Mutating an antibody Fv against an AsnC family transcriptional regulator

The target was an AsnC family transcriptional regulator from unclassified Candidatus Bathyarchaeota.

Target sequence: MDKAVYILVNVKPGKEDEILQEILNVESVIEAWRIYGAYDVLIKIKNEGEDTLWKAIEEIRHIQDIESTLTLYPISGFEKKS

Starting Fv, numbered sequentially along each chain: VH: EVKLVESGGGLVKPGGSLKLSCAASGFTFSQYDMSWVRQTPEKRLEWVVSIIIKIPSPYLDSVKGRFTVSRDNARNILYLQMTSLRSEDTAMYFCARLGLPDTGNYDETSVWGAGTSVTVSS VL: DVLMTQTPLSLPVSLGDQASISCRSSQTLRLTNRNTFLDWFLQKPGQSPKLLIYKVSNRASGVPDRFSGSGSGTDFTLKISRVEAEDLGVYYCFQDLNGTYTFGGGTKLEIK

Folding the sequences together gives this model.
């Protein structure tokens, strides 16, 4: 499996829980979290190739009441084992 | 000022190759999806391909396997490598920033270049 | 694939007339809990297309209020309440159904 892709999302106030449920319905989504900060939701997307990534990103972008998205494609890094 | 400038078009024989470029300025290029759209001599608009970050969309069926989209975010350039060109590929090719990502005002993100002409003729 | 059919192909008008352009999709653009991405572009002679209407009914910045968009499902309409000379050109509808993009065939708005 290639590295997961992340999406930060801002949503219409009052729609956070509804949108979280819609995000979790997207097939490639493996985690979605409401968060504090400049964005409202953090999404982790399973990377199974370009076609599935494209579909997942577009499905998320088309969800009603999402106000903005920022897609984060990891370049390099490490995961600390504990 | 947001600006998109295409180049690389020209006259080419069937089976030939061309590489189109689109120089972008006036916005944070790496944050936007970019697209190639072509207009046939009959004035039909055909969406060719888009690219999100490094992820290409599916291509227009008639160009799959012959065209490859790429981008250089350090230089703010979008590319379209075209091979095995056919007469049906004759068109004006536009570079476009279509306003589907919600990273800014939707109507401010929809920008087209003036296009570059490709003619495939024997 | 989503086929977009525009009618009419050519629309001759007199200045000051009301004009109406139809766009019909081969499948519904309405999905539960999703925005409907149906846009209208105007291409004036010798220019690249410019956005007029986005998401069915929202006017792009700087577009006069004589332009209005409406519709749902498979049927969409662009109306111009009073045609002016700068409105002449070719109008295209455009759809995005979860990243599947297509344009209509175009409608040429021209003087009688």
């Amino acid at each position: 499996m290639d590295k997961a892709v992340y999406i930060l999302v801002n949503v219409k106030p009052g729609k956070e829980d509804e949108i979280l449920q819609e995000i979790l319905n997207v097939e490639s989504v493996i985690e979605a979290w409401r968060i504090y900060g400049a964005y409202d939701v953090l999404i982790k997307i399973k990377n199974e190739g370009e076609d599935t990534l494209w579909k997942a990103i577009e499905e998320i972008r088309h969800i009603q009441d999402i106000e903005s998205t920022l897609t984060l494609y990891p370049i390099s890094g490490f995961e600390k084992k504990s | 000022e947001v600006k998109l400038v295409e180049s690389g078009g020209g006259l080419v024989k069937p089976g030939g190759s061309l590489k189109l470029s689109c120089a972008a300025s006036g916005f944070t290029f790496s944050q936007y999806d970019m697209s190639w759209v072509r207009q046939t001599p009959e004035k039909r608009l055909e969406w060719v391909v888009s690219i999100i970050i490094k992820i290409p969309s599916p291509y227009l069926d008639s160009v799959k396997g012959r065209f490859t989209v790429s981008r250089d975010n350090a230089r703010n350039i979008l590319y379209l490598q075209m091979t095995s060109l056919r007469s049906e590929d004759t068109a004006m090719y536009f570079c476009a920033r279509l306003g589907l990502p919600d990273t800014g005002n939707y109507d401010e993100t929809s920008v087209w270049g003036a296009g570059t002409s490709v003619t495939v003729s024997s | 694939d989503v086929l977009m059919t525009q009618t009419p192909l050519s629309l001759p008008v007199s200045l000051g007339d009301q004009a109406s352009i139809s766009c019909r999709s081969s499948q519904t653009l309405r999905l539960t809990n999703r925005n409907t991405f149906l846009d209208w572009f105007l291409q004036k002679p010798g220019q690249s297309p410019k956005l007029l209407i986005y998401k069915v009914s929202n006017r792009a910045s700087g577009v006069p209020d004589r332009f209005s968009g409406s519709g749902s499902g498979t049927d969409f309409t662009l109306k111009i309440s009073r045609v002016e000379a700068e409105d002449l050109g070719v109008y295209y509808c455009f759809q995005d159904l979860n990243g599947t993009y297509t344009f209509g065939g175009g409608t040429k708005l021209e003087i009688k």

All structures and binding effects here are a computer model's predictions, and none was measured.

The first variant combined VL N35Y and VL G99E, with no predicted effect on binding. The tyrosine kept the backbone hydrogen bond to target H62 and added contacts along target I63 to I66, while the glutamate settled against target W54 and K55. The extra contacts brought no net benefit, and the starting design remained the parent sequence.

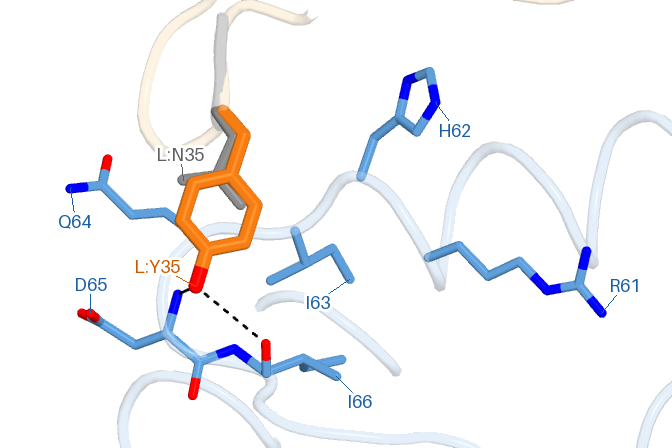
VL N35Y beside target R61 through I66, with the old side chain gray, the new one orange and the target blue. Only one of the repeated predictions is pictured each time, with dashes for its possible hydrogen bonds; only those that persist from model to model count as bonds in the text.

VH P101N and VL F37Y together yielded a tighter predicted binder and became part of the parent sequence. The asparagine only grazed target R61 and T69, and the tyrosine lay against target H62 as phenylalanine had. However, neighboring VH D102 now packed against target T69, so removing the rigid proline may have let CDR-H3 settle onto that strand.

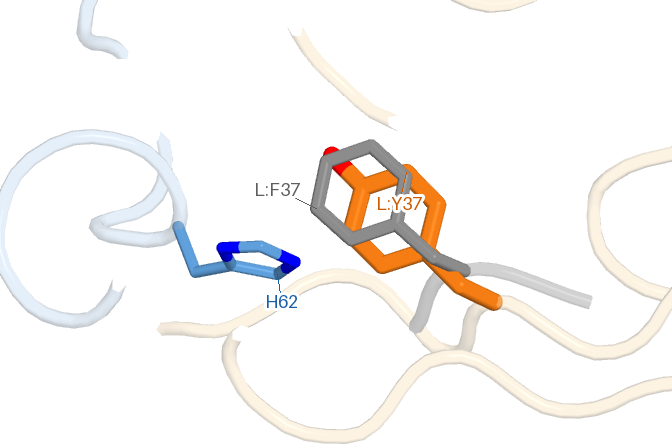
VL F37Y next to target H62.

After VH N101P, VH E108D and VL Y37F, predicted binding was reduced, and the parent sequence stood. Two of these mutations undid the previous step, and VH position 108 made no lasting target contact with either acid. VH I53 and K54 both came off target Y73. The result supported the earlier pair without separating its members.

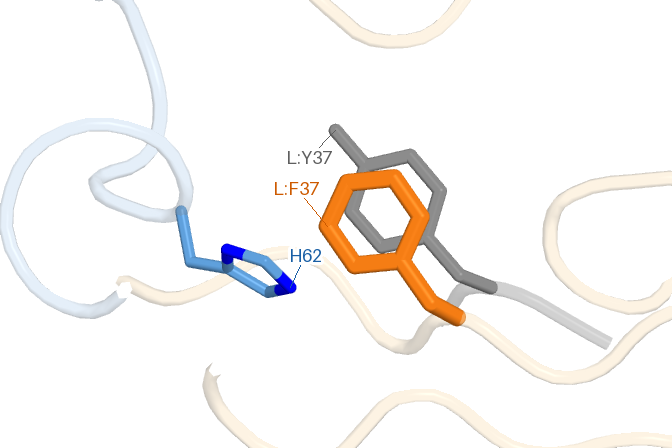
VL Y37F next to target H62.

VH D102L with VL G99H seemed to hurt modelled binding badly, and both were dropped. The aspartate had formed a salt bridge with target R61 and hydrogen bonds with target T69 and T71, whereas leucine merely brushed R61. The histidine rested on target E58, giving up glycine's backbone hydrogen bond to target H62. Losing the aspartate's polar network was a plausible cause, though the histidine may have contributed.

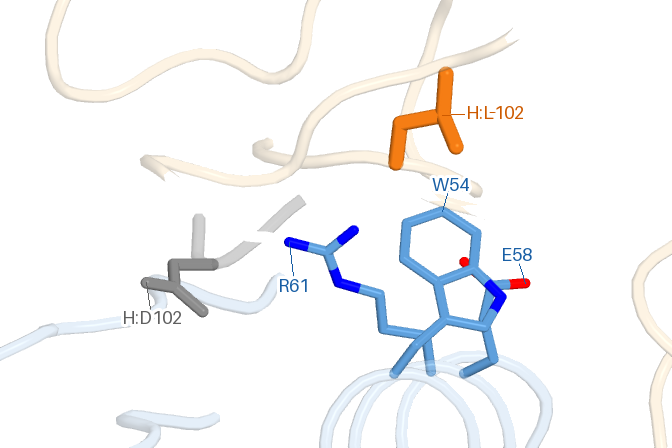
VH D102L with target W54, E58 and R61, the old binder overlaid on the new pose.

The pairing of VL R34G and VL N98D was predicted to be strongly unfavorable and was discarded. The arginine had bridged to target E22 and lain against target H62 and I63, and glycine replaced none of this. The aspartate also introduced negative charge where asparagine had skimmed target E58 and E59, probably a poor match for that acidic patch.

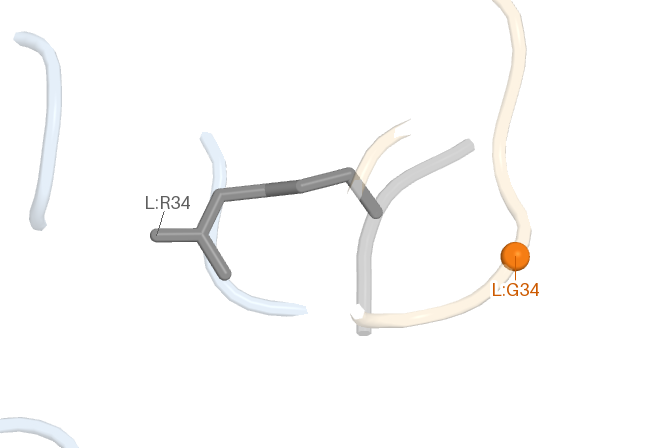
VL R34G, the old binder overlaid on the new pose, with no target residue near enough to draw.

Predicted affinity fell sharply for the variant carrying VH K54A, VL R34M and VL G99Y, so it was set aside. The alanine still touched target Y73, and the tyrosine made new contacts with target K55, E58 and E59. Methionine, long but uncharged, could not keep the salt bridge to target E22, which again suggested a need for the arginine.

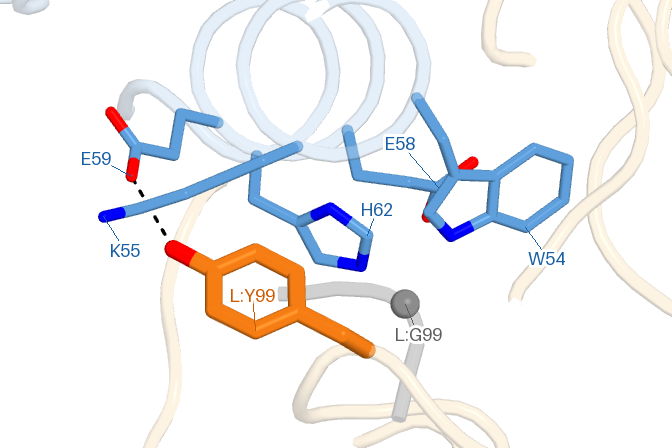
VL G99Y among target W54, K55, E58, E59 and H62.

VH I51V plus VL G99A also proved very unfavorable in the prediction, leaving the parent sequence unchanged. The isoleucine had hardly reached target W54, and valine made no persistent contact. Alanine leaned on W54 and lost glycine's backbone hydrogen bond to target H62. Glycine may suit this loop's shape, but glutamate had been tolerated there earlier, and the contacts did not explain so large a drop.

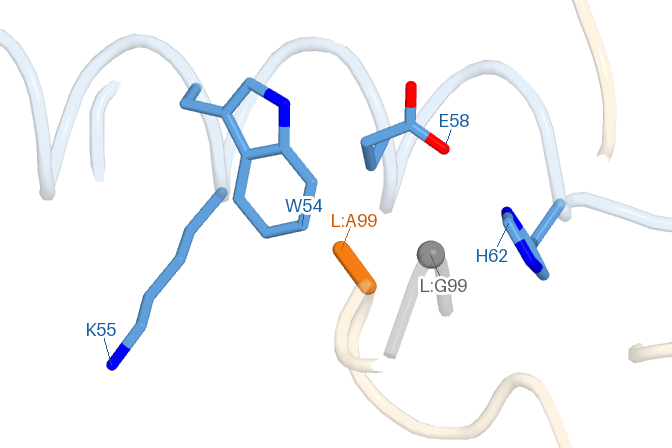
VL G99A near target W54, K55, E58 and H62.

Applying VH I52T, VH L100F and VL Y37F gave a tighter predicted binder, which became the new parent sequence. Threonine gave up isoleucine's contacts with target I57, E58 and R61, but stayed on target W54 and added a hydrogen bond to target Y73. VH F100 covered target R61 and H62 as leucine had, with a flat ring well suited to such planar side chains. VL F37 stayed on H62, and the VL G99 backbone now bonded to W54. Either VH mutation could have driven the gain.

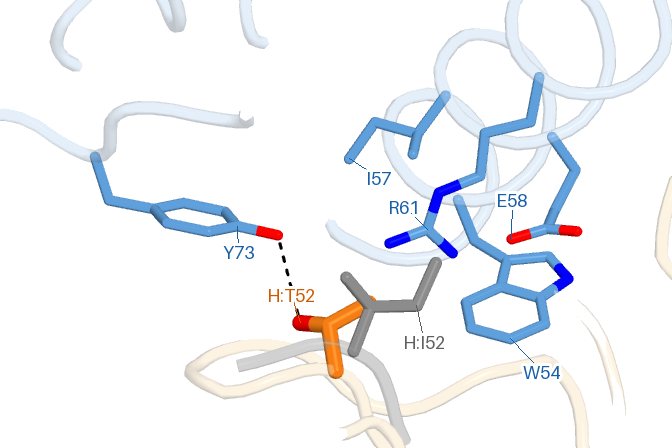
VH I52T with target W54, I57, E58, R61 and Y73.

With VH S57V and VL R34Y, computed binding was greatly reduced, and neither was kept. Valine still met target W54, but VH S50 and VL G99 lost their hold on it. The tyrosine hydrogen-bonded to target E59 and kept contact with target H62, yet the salt bridge to target E22 was gone, as with the other arginine replacements.

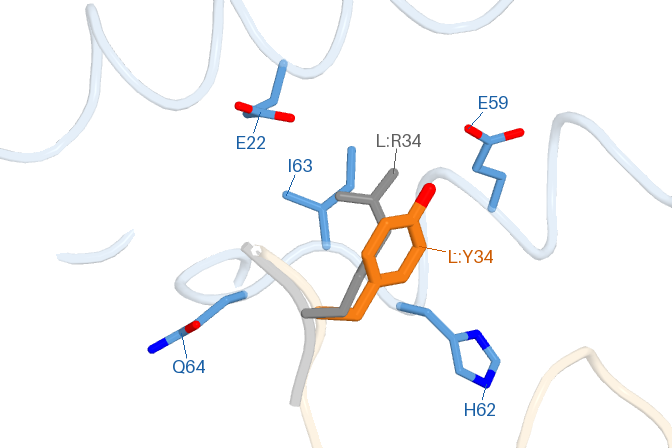
VL R34Y with target E22, E59, H62, I63 and Q64.

The combination of VH F100L, VL T36S and VL N98F appeared to hurt predicted binding and was not carried forward. Leucine still sat on target R61 and H62, even adding a backbone hydrogen bond to R61. VL position 36 stayed clear of the target, and VL F98 lost asparagine's contact with target E59. The decline fitted a preference for a ring at VH position 100, without isolating it.

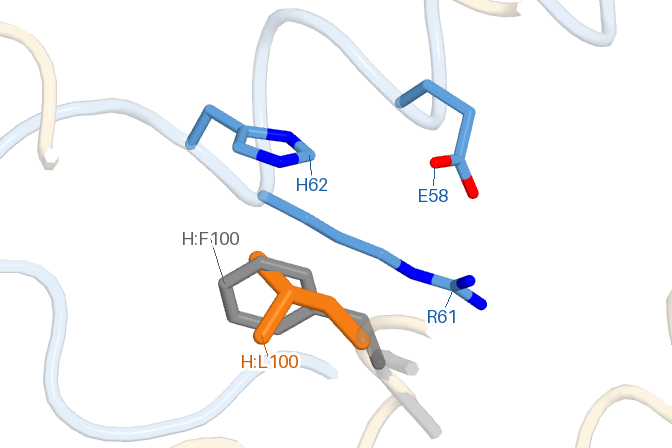
VH F100L beside target E58, R61 and H62.

VH S57R together with VL F37L was highly unfavorable for modelled binding, so the parent sequence held. The arginine gained a salt bridge to target E58, and leucine still touched target H62. However, VH S50, VH T52 and VL G99 all lost contact with target W54. A bulky residue may have crowded the tryptophan, and losing the ring against H62 could have added to the cost.

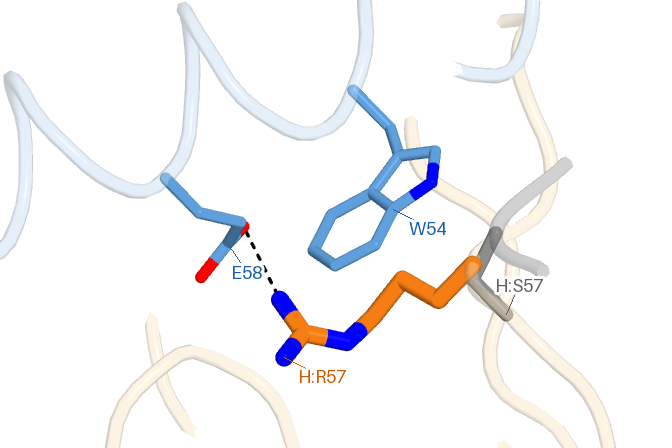
VH S57R with target W54 and E58.

The variant with VH D33Y, VH F100G and VL N33K had lower predicted affinity and was dropped. The lysine formed salt bridges with target E18 and E22, where asparagine had hydrogen-bonded to E22. The tyrosine replaced an awkward charge near target E58 with a hydrogen bond. Target R61, though, lost its salt bridges to both VH D33 and VH D102, and glycine left it largely uncovered, which probably outweighed those gains.

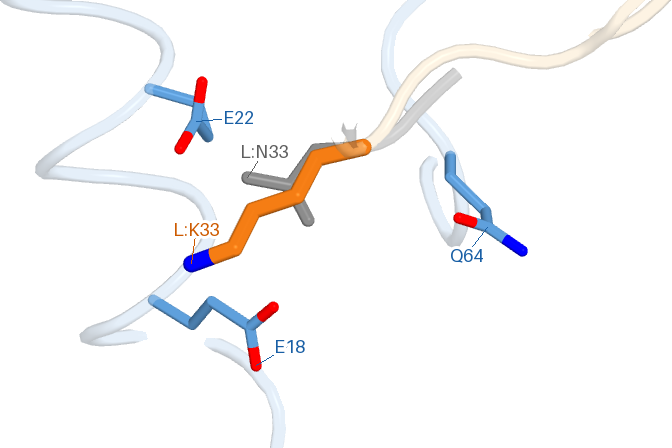
VL N33K with target E18, E22 and Q64.

VH I55L, VH S57G and VL N98R had no clear effect on predicted binding and were not adopted. Leucine met the same target residues as isoleucine: E50, L53, W54 and Y73. Glycine only skirted W54, and the arginine left target E59 without forming a salt bridge. VH S50 and T52 came off W54 here too, so losing those contacts was not always costly.

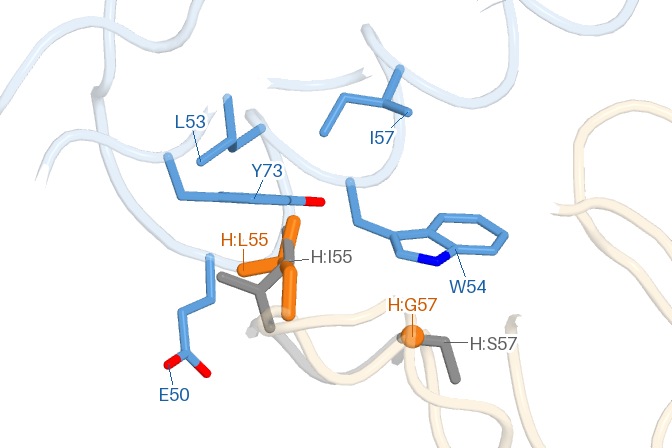
VH I55L and VH S57G with target E50, L53, W54, I57 and Y73.

VH G104S and VL N98Y produced a binder predicted to match the parent sequence, which was retained. Serine, like glycine, only brushed target E67 and S68. The tyrosine kept contact with target E59 and reached target H62, and VH N105 gained hydrogen bonds to target R61 and T69. Once more, added contacts brought no evident advantage.

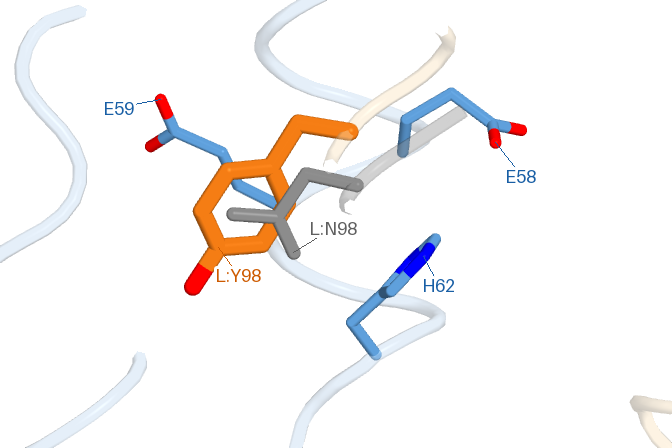
VL N98Y near target E58, E59 and H62.

After VH P58F, VL F37Y and VL G99N, predicted binding was much weaker, and all three were discarded. Phenylalanine touched target D51 and W54 as proline had, and tyrosine stayed on target H62. The asparagine lost glycine's backbone hydrogen bond to W54, while VL R34 lost its salt bridge to target E22. That distant change suggested the Fv had shifted on the target.

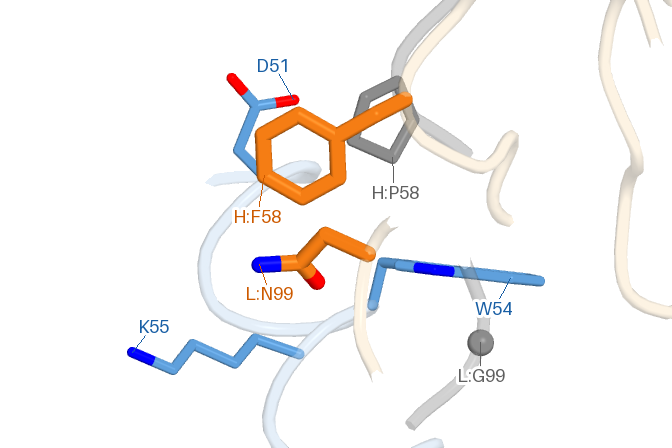
VL G99N and VH P58F with target D51, W54 and K55, the old binder overlaid on the new pose.

The best design carried VH I52T, VH L100F and VH P101N, with VL back at its starting sequence. It was predicted to bind far better than the starting Fv, with a confidently modelled interface.

Final sequence: VH: EVKLVESGGGLVKPGGSLKLSCAASGFTFSQYDMSWVRQTPEKRLEWVVSITIKIPSPYLDSVKGRFTVSRDNARNILYLQMTSLRSEDTAMYFCARLGFNDTGNYDETSVWGAGTSVTVSS VL: DVLMTQTPLSLPVSLGDQASISCRSSQTLRLTNRNTFLDWFLQKPGQSPKLLIYKVSNRASGVPDRFSGSGSGTDFTLKISRVEAEDLGVYYCFQDLNGTYTFGGGTKLEIK

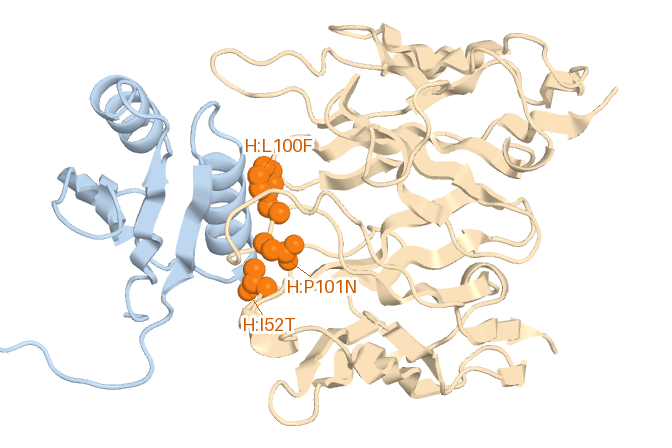
The whole final complex, with the target pale blue, the binder pale orange and side chains that differ from the start as orange spheres.

Since mutations always came in groups, preferences at single positions remained inferences. The predictions favored surrounding target R61 with acids at VH D33 and D102, and covering target R61 and H62 with the ring of VH F100, with another aromatic at VL position 37 against H62. They also favored VL R34 paired with target E22, and asparagine over proline at VH position 101. Around target W54 and Y73, they favored a small hydrogen-bonding residue at VH position 52, isoleucine or leucine at VH position 55, and serine or glycine at VH position 57.

The predictions argued against removing the charges facing target E22 and R61, enlarging VH position 57, and, in most combinations, replacing VL G99. Additional contacts at VL positions 35 and 98 offered no clear predicted gain.